# A two-helix minibinder on the C-terminal domain of an Rgg regulator

## How the starting design sits

The target is the HTH-type transcriptional regulator Rgg C-terminal domain-containing protein from *Enterococcus durans*. Rgg proteins are bacterial transcription regulators, many of which respond to small signalling peptides. The binder is a 63-residue minibinder with two helices and a short C-terminal loop. All structures and binding effects described here are computed estimates, not measurements, and would need experiments to confirm them.

Target sequence: MHASYVLIRKRENDAIQVDSIGAQKIIKDYLDSIENWGRFELSIFINTLFCFSDEYIFDHSKRSVKKMKTYVDDLYFNRDMASFLINGTQLAFERDSTELFTYFFRELKQFSDKFNSTDAKIAWKVFSFLSTDDIHDQQKKAELFFALHFWEKDNYVRYVEEKINLLG

Starting design: SPSEIDEFLEEITSFVRRDIELEERKEEAEDDEERREELEEAESDLESEFFDFLDRFGFFPFS

Computed backbone of the complex, before any changes:
């Protein structure tokens, strides 16, 4: 997801939209052609969410969750669901899409609690800080950065610093 | 980096095109069970390559 975030910003600055539009069409046409997604198709969708409209993402979210729940291997379920909900929350935050963010942010919290997912818990706290008045609270900022450094989440530290500077 | 995201999308579309080709070959080999089994194994190999690729690029911001 961090690489996807960097691409979106860089393409806006470098005017490389044509290649991205071509790739988006190829991926969407492929996924639309598949009636029963397996893990391969789900992983493509989960890792290319930035290629799709909010409507497309909404239309496929419940089916994606249902399919992931059929996984035989619980480790694949926990990994793929965490990735889906984290990537969706980040994308919705980047787009400033209130409806999409409300959906993914709530689902991320519920998943993190039910399955005790450390990755999901950390991501939820990051986006909770960035999306609420907590971003102005110096003690909560210090607590978040301490936790991120403690867990060696350097990418999250850079992301939060960048967003604070853009929102400041 | 911007080249990393371009490389990522190029790789994804490459995997997609390769899967489309395998599905077309499987349809052409409808009555040839041995050939279909070979193509299904090739598709399984393609999917393994894809998941290895995803591990290399990771899921940021968490990794």
């Amino acid at each position: 997801m961090h690489a996807s975030y960097v691409l979106i910003r860089k393409r806006e600055n470098d005017a490389i939209q044509v290649d991205s539009i071509g790739a988006q069409k190829i991926i969407k046409d492929y996924l639309d052609s598949i009636e029963n997604w397996g893990r391969f198709e789900l992983s493509i969708f989960i890792n290319t969410l930035f290629c799709f409209s909010d409507e497309y993402i909404f239309d496929h979210s419940k089916r994606s969750v249902k399919k992931m729940k059929t996984y035989v291997d619980d480790l694949y379920f926990n990994r793929d669901m965490a990735s889906f909900l984290i990537n969706g929350t980040q994308l919705a935050f980047e787009r400033d899409s209130t409806e999409l963010f409300t959906y993914f942010f709530r689902e991320l919290k519920q998943f993190s609690d039910k399955f005790n997912s450390t990755d999901a818990k950390i991501a939820w706290k990051v986006f909770s800080f960035l999306s609420t008045d907590d971003i102005h609270d110096q003690q909560k900022k210090a607590e978040l950065f301490f936790a991120l450094h403690f867990w060696e989440k350097d990418n999250y530290v850079r992301y939060v610093e960048e967003k604070i500077n853009l929102l400041g | 980096s911007p080249s990393e995201i371009d490389e990522f999308l190029e790789e994804i579309t490459s995997f997609v095109r390769r899967d489309i080709e395998l599905e077309e070959r499987k349809e052409e080999a409808e009555d040839d069970e041995e050939r279909r089994e070979e193509l299904e194994e090739a598709e399984s190999d393609l999917e393994s390559e894809f998941f290895d690729f995803l591990d290399r690029f990771g899921f940021f911001p968490f990794s």

Helix 1 of the binder supplied most of the modelled interface. Its Phe8, Leu9, Ile12, Thr13 and Val16 lay along a largely greasy stretch of the target that includes Ala23, Ile27, Tyr30 and the target's own Phe50. Asp6 formed a salt bridge with target Arg11, and Asp19 hydrogen-bonded to target Tyr30. On helix 2, binder Phe50 rested on target Phe40, Ser43 and Ile44, Phe51 lay against Arg39 and Ser43, and Asp55 paired with Arg79. In the loop, Pro61 touched target Gln90.

## The middle of helix 1, facing Tyr30 and Phe40

The first variant carried D6Y + V16T + D19E + F50H, and it was predicted to bind far worse than the starting design, which remained the running best. No trustworthy pose came out of the modelling, so the new contacts cannot be read. What was at stake is clearer: Asp6 had its salt bridge with Arg11, Val16 its contact with Tyr30, Asp19 its hydrogen bond to Tyr30, and Phe50 its packing on Phe40, Ser43 and Ile44. One plausible contributor is the polar hydroxyl that Thr16 brought to a greasy spot, though four mutations came together.

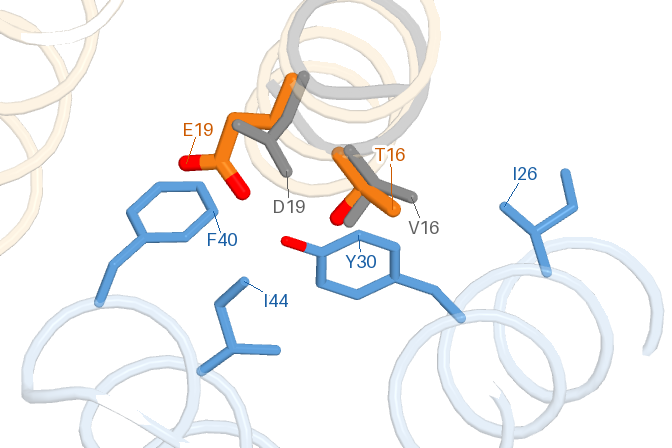
V16T and D19E laid onto the earlier design's pose, with the old side chains in gray, the new ones in orange and target residues Ile26, Tyr30, Phe40 and Ile44 in blue. Here and below, any dashes link polar atoms that lie close in one sampled model; the description keeps to bonds found in a majority of the models.

The next variant, D19P + S63D, also underperformed in silico by a large margin, and the running best was unchanged. Pro19 kept a contact with target Phe40 but lost everything Asp19 had shared with Tyr30. Elsewhere, Glu47 came away from Phe40 while Phe15 moved onto it. Asp63, at the end of the loop, grazed target Asn155 just as Ser63 had. Proline fits poorly inside a helix, which probably explains much of the loss.

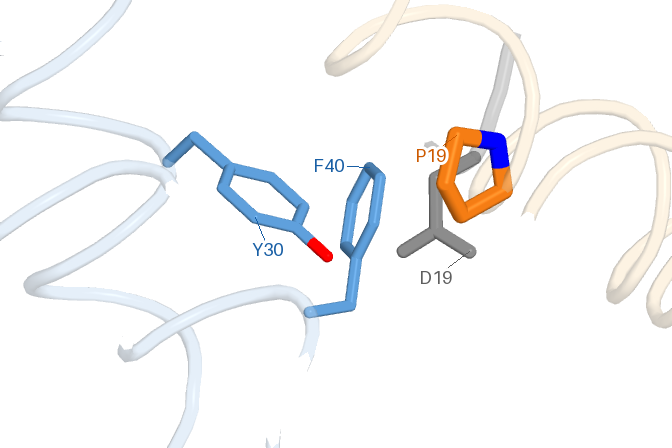
D19P, with target residues Tyr30 and Phe40.

V16I + D19E followed. This variant was predicted to bind better, and it became the running best. Val16 had touched only Tyr30, whereas Ile16 reached Ile27, Tyr30 and Ile44. Glu19 gave up Asp19's hydrogen bond to Tyr30 but stayed on Phe40, and it was no longer flagged as crowding the like-charged target residue Glu41. The larger aliphatic side chain at 16 likely helped by covering more greasy surface, but the two mutations were never separated.

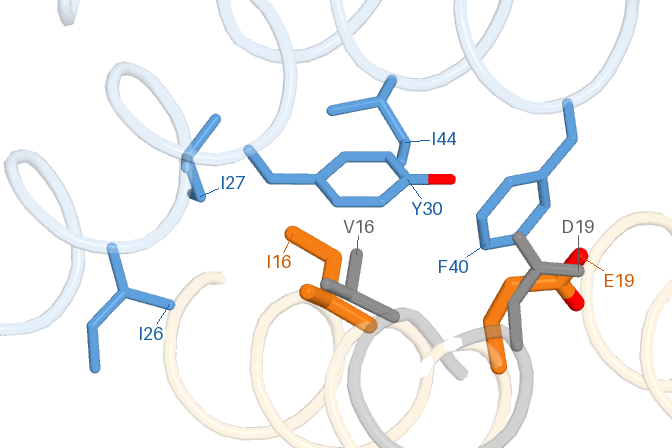
V16I and D19E, with target residues Ile26, Ile27, Tyr30, Phe40 and Ile44.

## Helix 2 and the surface around Phe40

With E7A + F51D, computed binding hardly moved, and the running best stood. Glu7 had made only a marginal contact with target Lys10, and Ala7 made none that lasted. At position 51 the chemistry changed completely: Phe51 had lain on Arg39 and Ser43, while Asp51 formed a salt bridge with Arg39. The new charge pairing may have offset the lost aromatic packing.

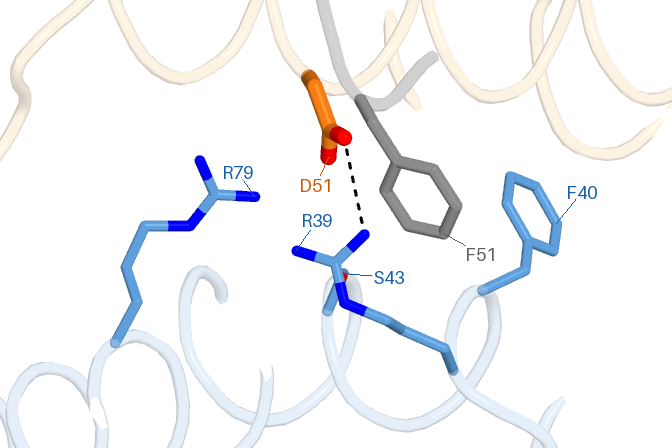
F51D, with target residues Arg39, Phe40, Ser43 and Arg79.

F8Y + I16Q + F50M + F62W was strongly deleterious by prediction and was not carried forward. The binder settled in a different pose. Tyr8 left Asn47 for Ile27 and Thr48, and Met50 kept Phe40 but lost Ser43 and Ile44. Gln16 gave up the greasy trio of Ile27, Tyr30 and Ile44, instead hydrogen-bonding to the backbone of target Ser4 and touching Ile8 and Phe40. Trp62 kept Tyr156 and exchanged Ile86 for Asn155. A polar amide where Ile16 had been buried against greasy residues is a likely part of the problem.

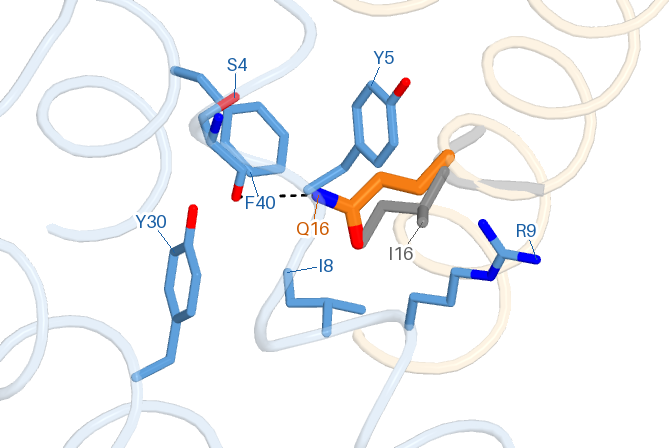
I16Q, with the old binder laid onto the new pose and target residues Ser4, Tyr5, Ile8, Arg9, Tyr30 and Phe40.

S14W + F50W + R56T + F62T was predicted to be neutral overall, so the running best stayed in place. Trp50 held all three of Phe50's contacts, on Phe40, Ser43 and Ile44, and added a hydrogen bond to Ser43. Trp14, like Ser14, found no lasting partner. Thr56 lost Arg56's hydrogen bond to target His2, and Thr62 kept Ile86 but not Tyr156. Trp50, another large aromatic, probably preserved the packing that mattered there.

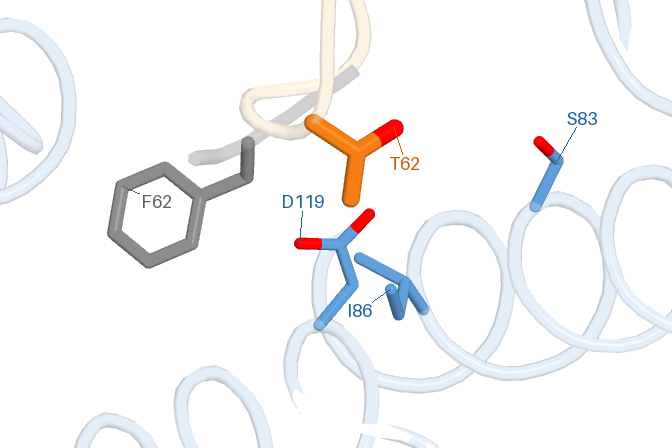
F62T, with the old binder laid onto the new pose and target residues Ser83, Ile86 and Asp119.

The variant E7L + E47D + E49D + F62Y likewise came out level with the running best, which was kept. Tyr62 gained contacts with Tyr5, Gln90 and Asn155, including a hydrogen bond to Gln90, and held on to Tyr156. Asp47 lost Glu47's contact with Phe40, perhaps because its side chain is shorter. Leu7 gained no lasting contact, and position 49 faced no target residue before or after. The richer contacts in the loop brought no net predicted benefit.

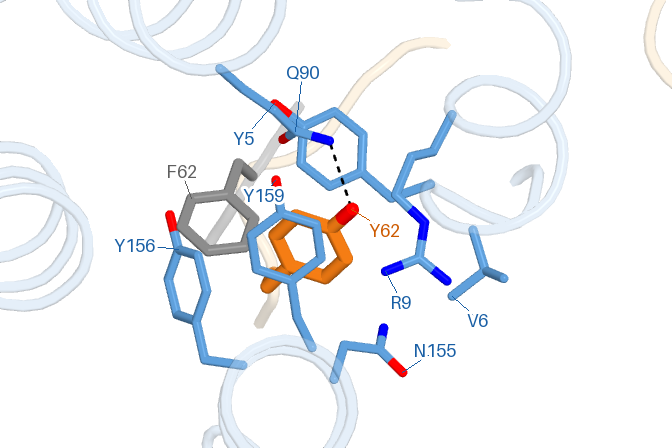
F62Y, with target residues Tyr5, Val6, Arg9, Gln90, Asn155, Tyr156 and Tyr159.

F8M + E47I was another neutral change in silico, and the running best did not move. Phe8 had rested on Asn47; Met8 turned to the target's Phe50. Ile47 stayed on Phe40, as Glu47 had, while the neighbouring Leu9 lost its contact with Cys51. Methionine is still large and greasy, which may be why position 8 accepted it.

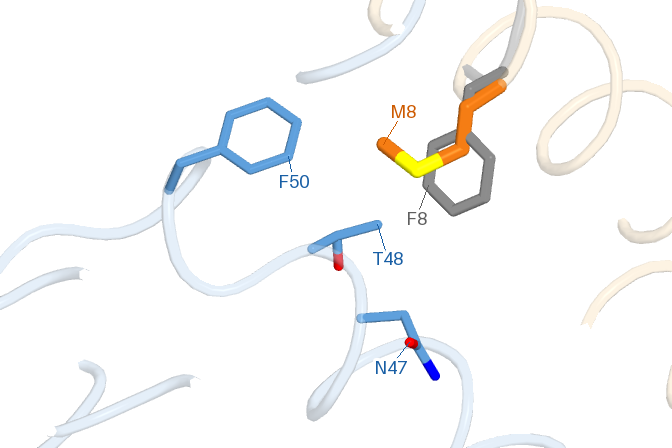
F8M, with target residues Asn47, Thr48 and Phe50.

In I5L + R18S + E47R + F50H, computed binding again stayed about level, and nothing was carried forward. Leu5 kept Ile5's contact with the target's Phe50, position 18 had no steady partner either way, and Arg47 still lay on Phe40. His50 retained Phe40 and Ile44 and hydrogen-bonded to Ser43. Histidine is aromatic as well as polar, so it could plausibly keep some of phenylalanine's packing here.

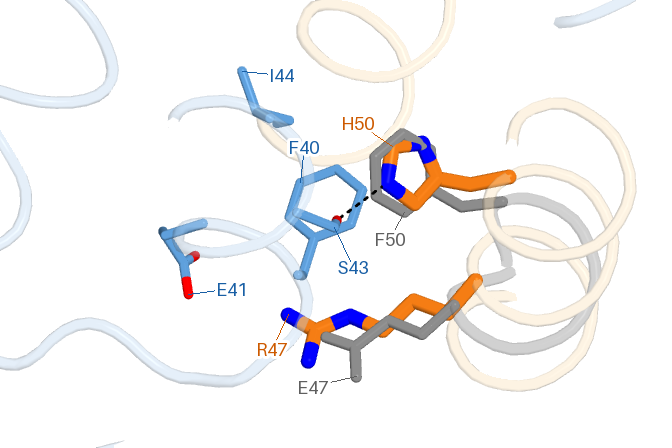
F50H and E47R, with target residues Phe40, Glu41, Ser43 and Ile44.

## Phe15 and Arg17 on helix 1

F15R + R17Y was predicted to weaken binding, a plain loss rather than a collapse, and the running best was retained. Arg15 still touched Phe40, as Phe15 had. Tyr17 made a fuller contact with Ile26 than Arg17's glancing one, and Leu9 let go of Cys51. The contact list alone does not explain the drop. A charged chain may simply be a poorer partner for Phe40 than an aromatic ring.

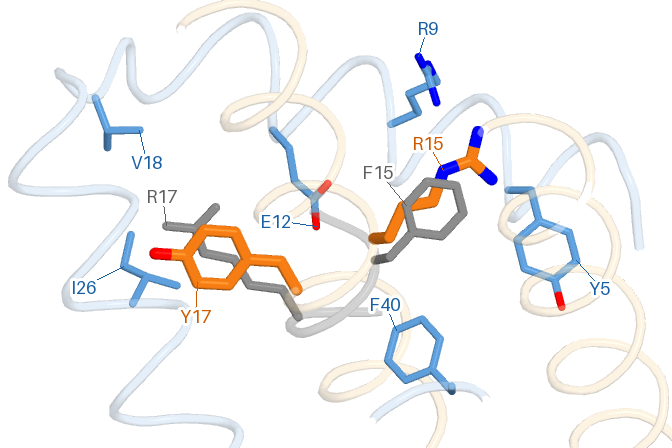
R17Y and F15R, with target residues Tyr5, Arg9, Glu12, Val18, Ile26 and Phe40.

## The Arg39 edge and the C-terminal loop

F51Y + F59G + F60Y + S63R outperformed its predecessor in silico and became the new running best. Tyr51 stayed on Arg39, added Phe40, and used its side chain to hydrogen-bond to the backbone of Phe40. Phe60 had touched only the target's Phe50; Tyr60 also reached Asn87, Gln90 and Leu91, with its own backbone hydrogen-bonding to Asn87. Arg63 made a backbone hydrogen bond to Asn155, where Ser63 had only grazed it. Gly59, replacing a phenylalanine without a steady contact, lightly touched Asn87. Tyrosine's mix of ring and hydroxyl suits this more polar edge, but which mutation brought the gain is unresolved.

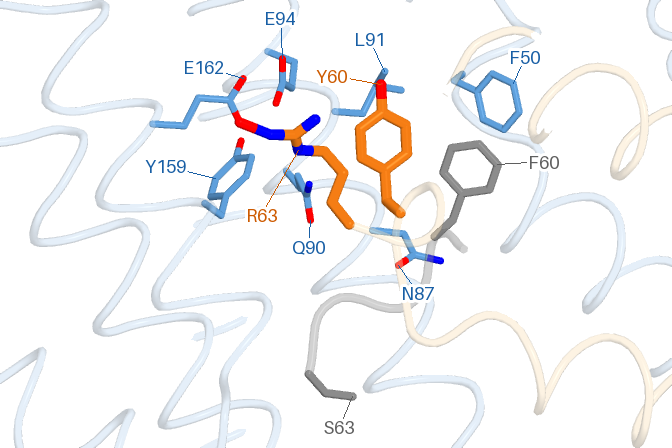
F60Y and S63R, with target residues Phe50, Asn87, Gln90, Leu91, Glu94, Tyr159 and Glu162.

## Leu54 and Phe8, on either side of Asn47

The variant E47Q + L54V left computed binding essentially unchanged, and the running best remained. Gln47 kept the contact with Phe40. Val54 held Asn47 but no longer reached Ser43, as expected of a shorter side chain. Both substitutions were mild in size, which may be why they were tolerated.

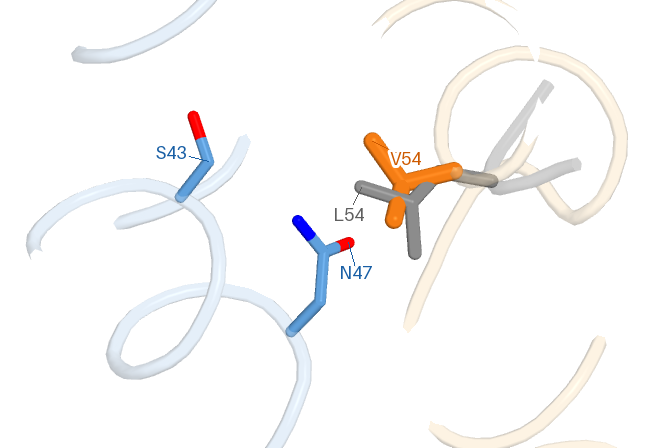
L54V, with target residues Ser43 and Asn47.

E4A + F8T + L54Y + F57Y, by contrast, was predicted to be severely deleterious and was dropped. Thr8 lost Phe8's contact with Asn47, and Tyr54 kept Asn47 but not Ser43. Positions 4 and 57 had no steady partners before or after. Leu9 picked up Ser20 and Ala23, yet Tyr60 lost its backbone hydrogen bond to Asn87 and its packing on Leu91. Threonine is small and partly polar, a likely weakness at position 8, though the bulkier Tyr54 could also have contributed.

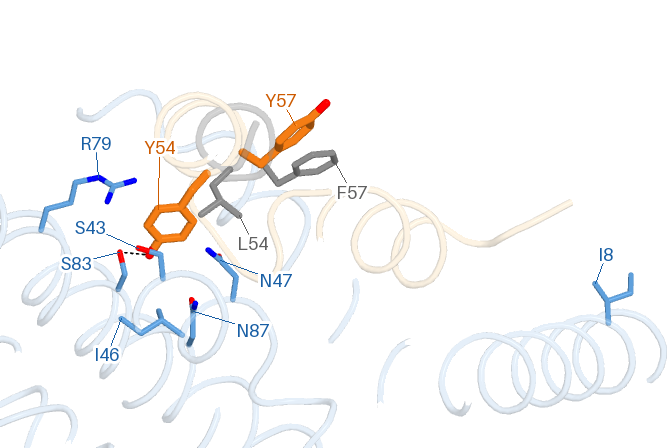
L54Y and F57Y, with target residues Ile8, Ser43, Ile46, Asn47, Arg79, Ser83 and Asn87.

## Glu10 and the Arg11 salt bridge

E10Q + S14N was predicted to be neutral, and the running best held. Glu10 had formed a salt bridge with target Arg11. Gln10 instead packed on Val18 and hydrogen-bonded to its backbone. Asn14 came just within reach of Ile16 on the target, and Thr13 lost Ile27. The exchange of one polar contact for another may account for the small effect.

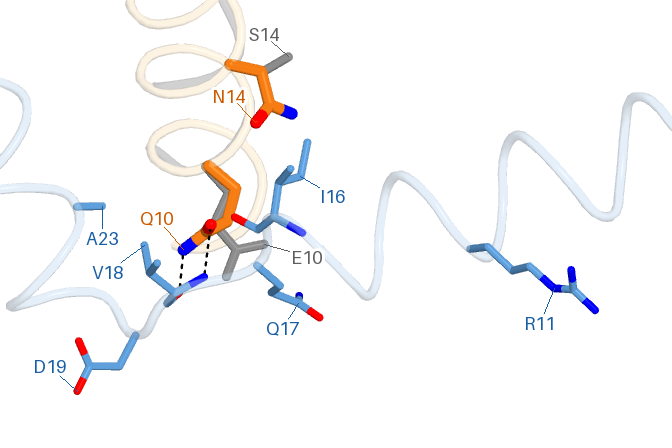
E10Q and S14N, with target residues Arg11, Ile16, Gln17, Val18, Asp19 and Ala23.

With E7A + E10S + E47R + F50L, computed binding was again about the same, so no mutation was adopted. Ala7 lost Glu7's contact with Ile8, and Ser10 lost the Arg11 salt bridge without replacing it. Arg47 stayed on Phe40, and Leu50 matched Phe50's packing on Phe40 and Ile44. That salt bridge probably contributes little, since an exposed charge pair must give up water to form.

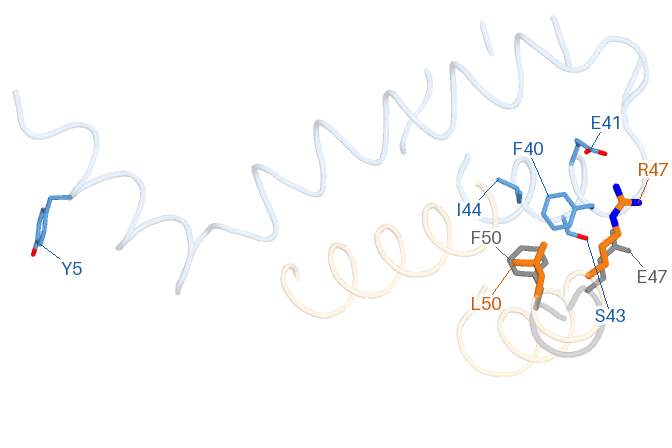
F50L and E47R, with target residues Tyr5, Phe40, Glu41, Ser43 and Ile44.

## Phe15 and Phe50 together

D6Q + F15L + F50H + D52L was predicted to bind far worse, leaving the running best in place. Leu15 still touched Phe40, but His50 kept only a hydrogen bond to Ser43, losing Phe40 and Ile44. Gln6 moved to Gln17, and position 52 had no steady contact. Glu47 exchanged Phe40 for a salt bridge with Arg39, while Tyr51 left Arg39. Reduced greasy packing from position 50 is a reasonable partial explanation.

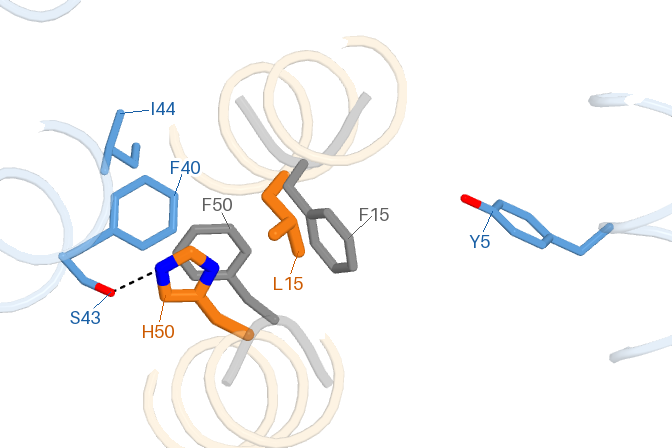
F50H and F15L, with target residues Tyr5, Phe40, Ser43 and Ile44.

E10S + F15W + F50Q + R56E also underperformed heavily in silico and was not carried forward. Trp15 remained on Phe40. Gln50 kept Phe40 and hydrogen-bonded to both its backbone and Ser43, but lost Ile44. Ser10 gave up the Arg11 salt bridge, Glu56 only brushed His2, and Tyr51 lost its hydrogen bond to the Phe40 backbone. Polar contacts at position 50 probably did not repay the lost greasy packing.

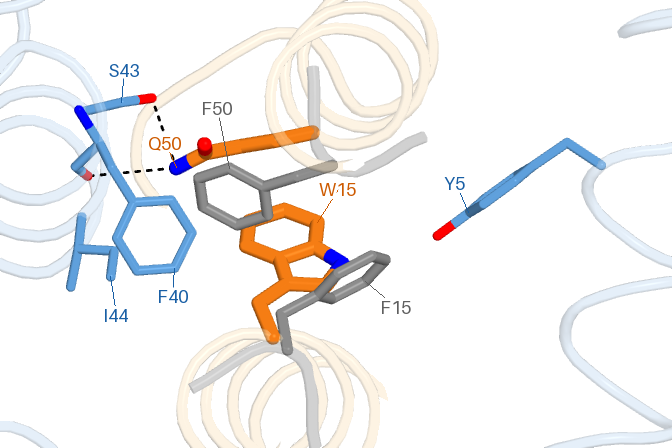
F50Q and F15W, with target residues Tyr5, Phe40, Ser43 and Ile44.

The overall best design was therefore the one carrying V16I + D19E + F51Y + F59G + F60Y + S63R, predicted to bind better than the start.

Final design: SPSEIDEFLEEITSFIRREIELEERKEEAEDDEERREELEEAESDLESEFYDFLDRFGGYPFR

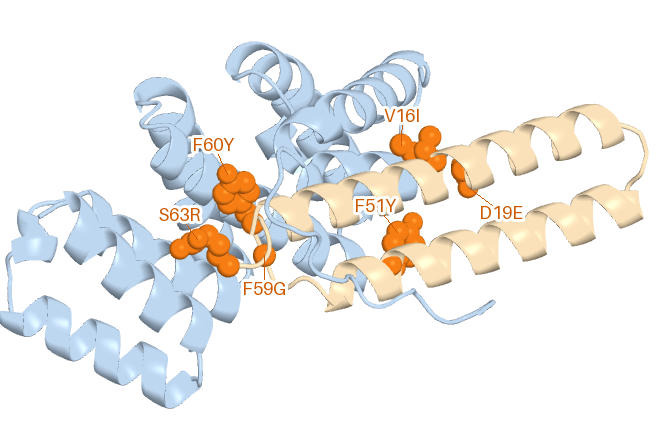
The whole final complex, with the target in pale blue, the binder in pale orange and the side chains that differ from the start as orange spheres.

## What this target wants from a binder

The predictions favor a greasy ridge on helix 1. Position 16 wants a bulky aliphatic chain: isoleucine appeared in an improved variant, while threonine and glutamine appeared only in large losses. Position 8 accepted phenylalanine or methionine, but the variants with tyrosine or threonine there fared badly. Phenylalanine is the safest choice at 15, since arginine, leucine and tryptophan all came with losses, though never alone. At 19, glutamate is favored over proline, which should be kept out of the helix.

On helix 2, position 50 should cover Phe40 and Ile44. Phenylalanine, tryptophan and leucine all served; histidine gave mixed results, and glutamine and methionine appeared only in poor combinations. Tyrosine is favored at 51, although aspartate was tolerated before it was introduced. Leucine or valine suits 54, with tyrosine there a risk. In the loop, Tyr60 and Arg63 belong to the best predicted design, but their separate contributions remain unknown.

Other positions look forgiving. Several different residues at 7 and 47 left predicted binding level, and losing the Glu10 salt bridge was tolerated in some combinations. The general lesson is to protect the greasy contacts first, and not to expect an added hydrogen bond to make up for losing them.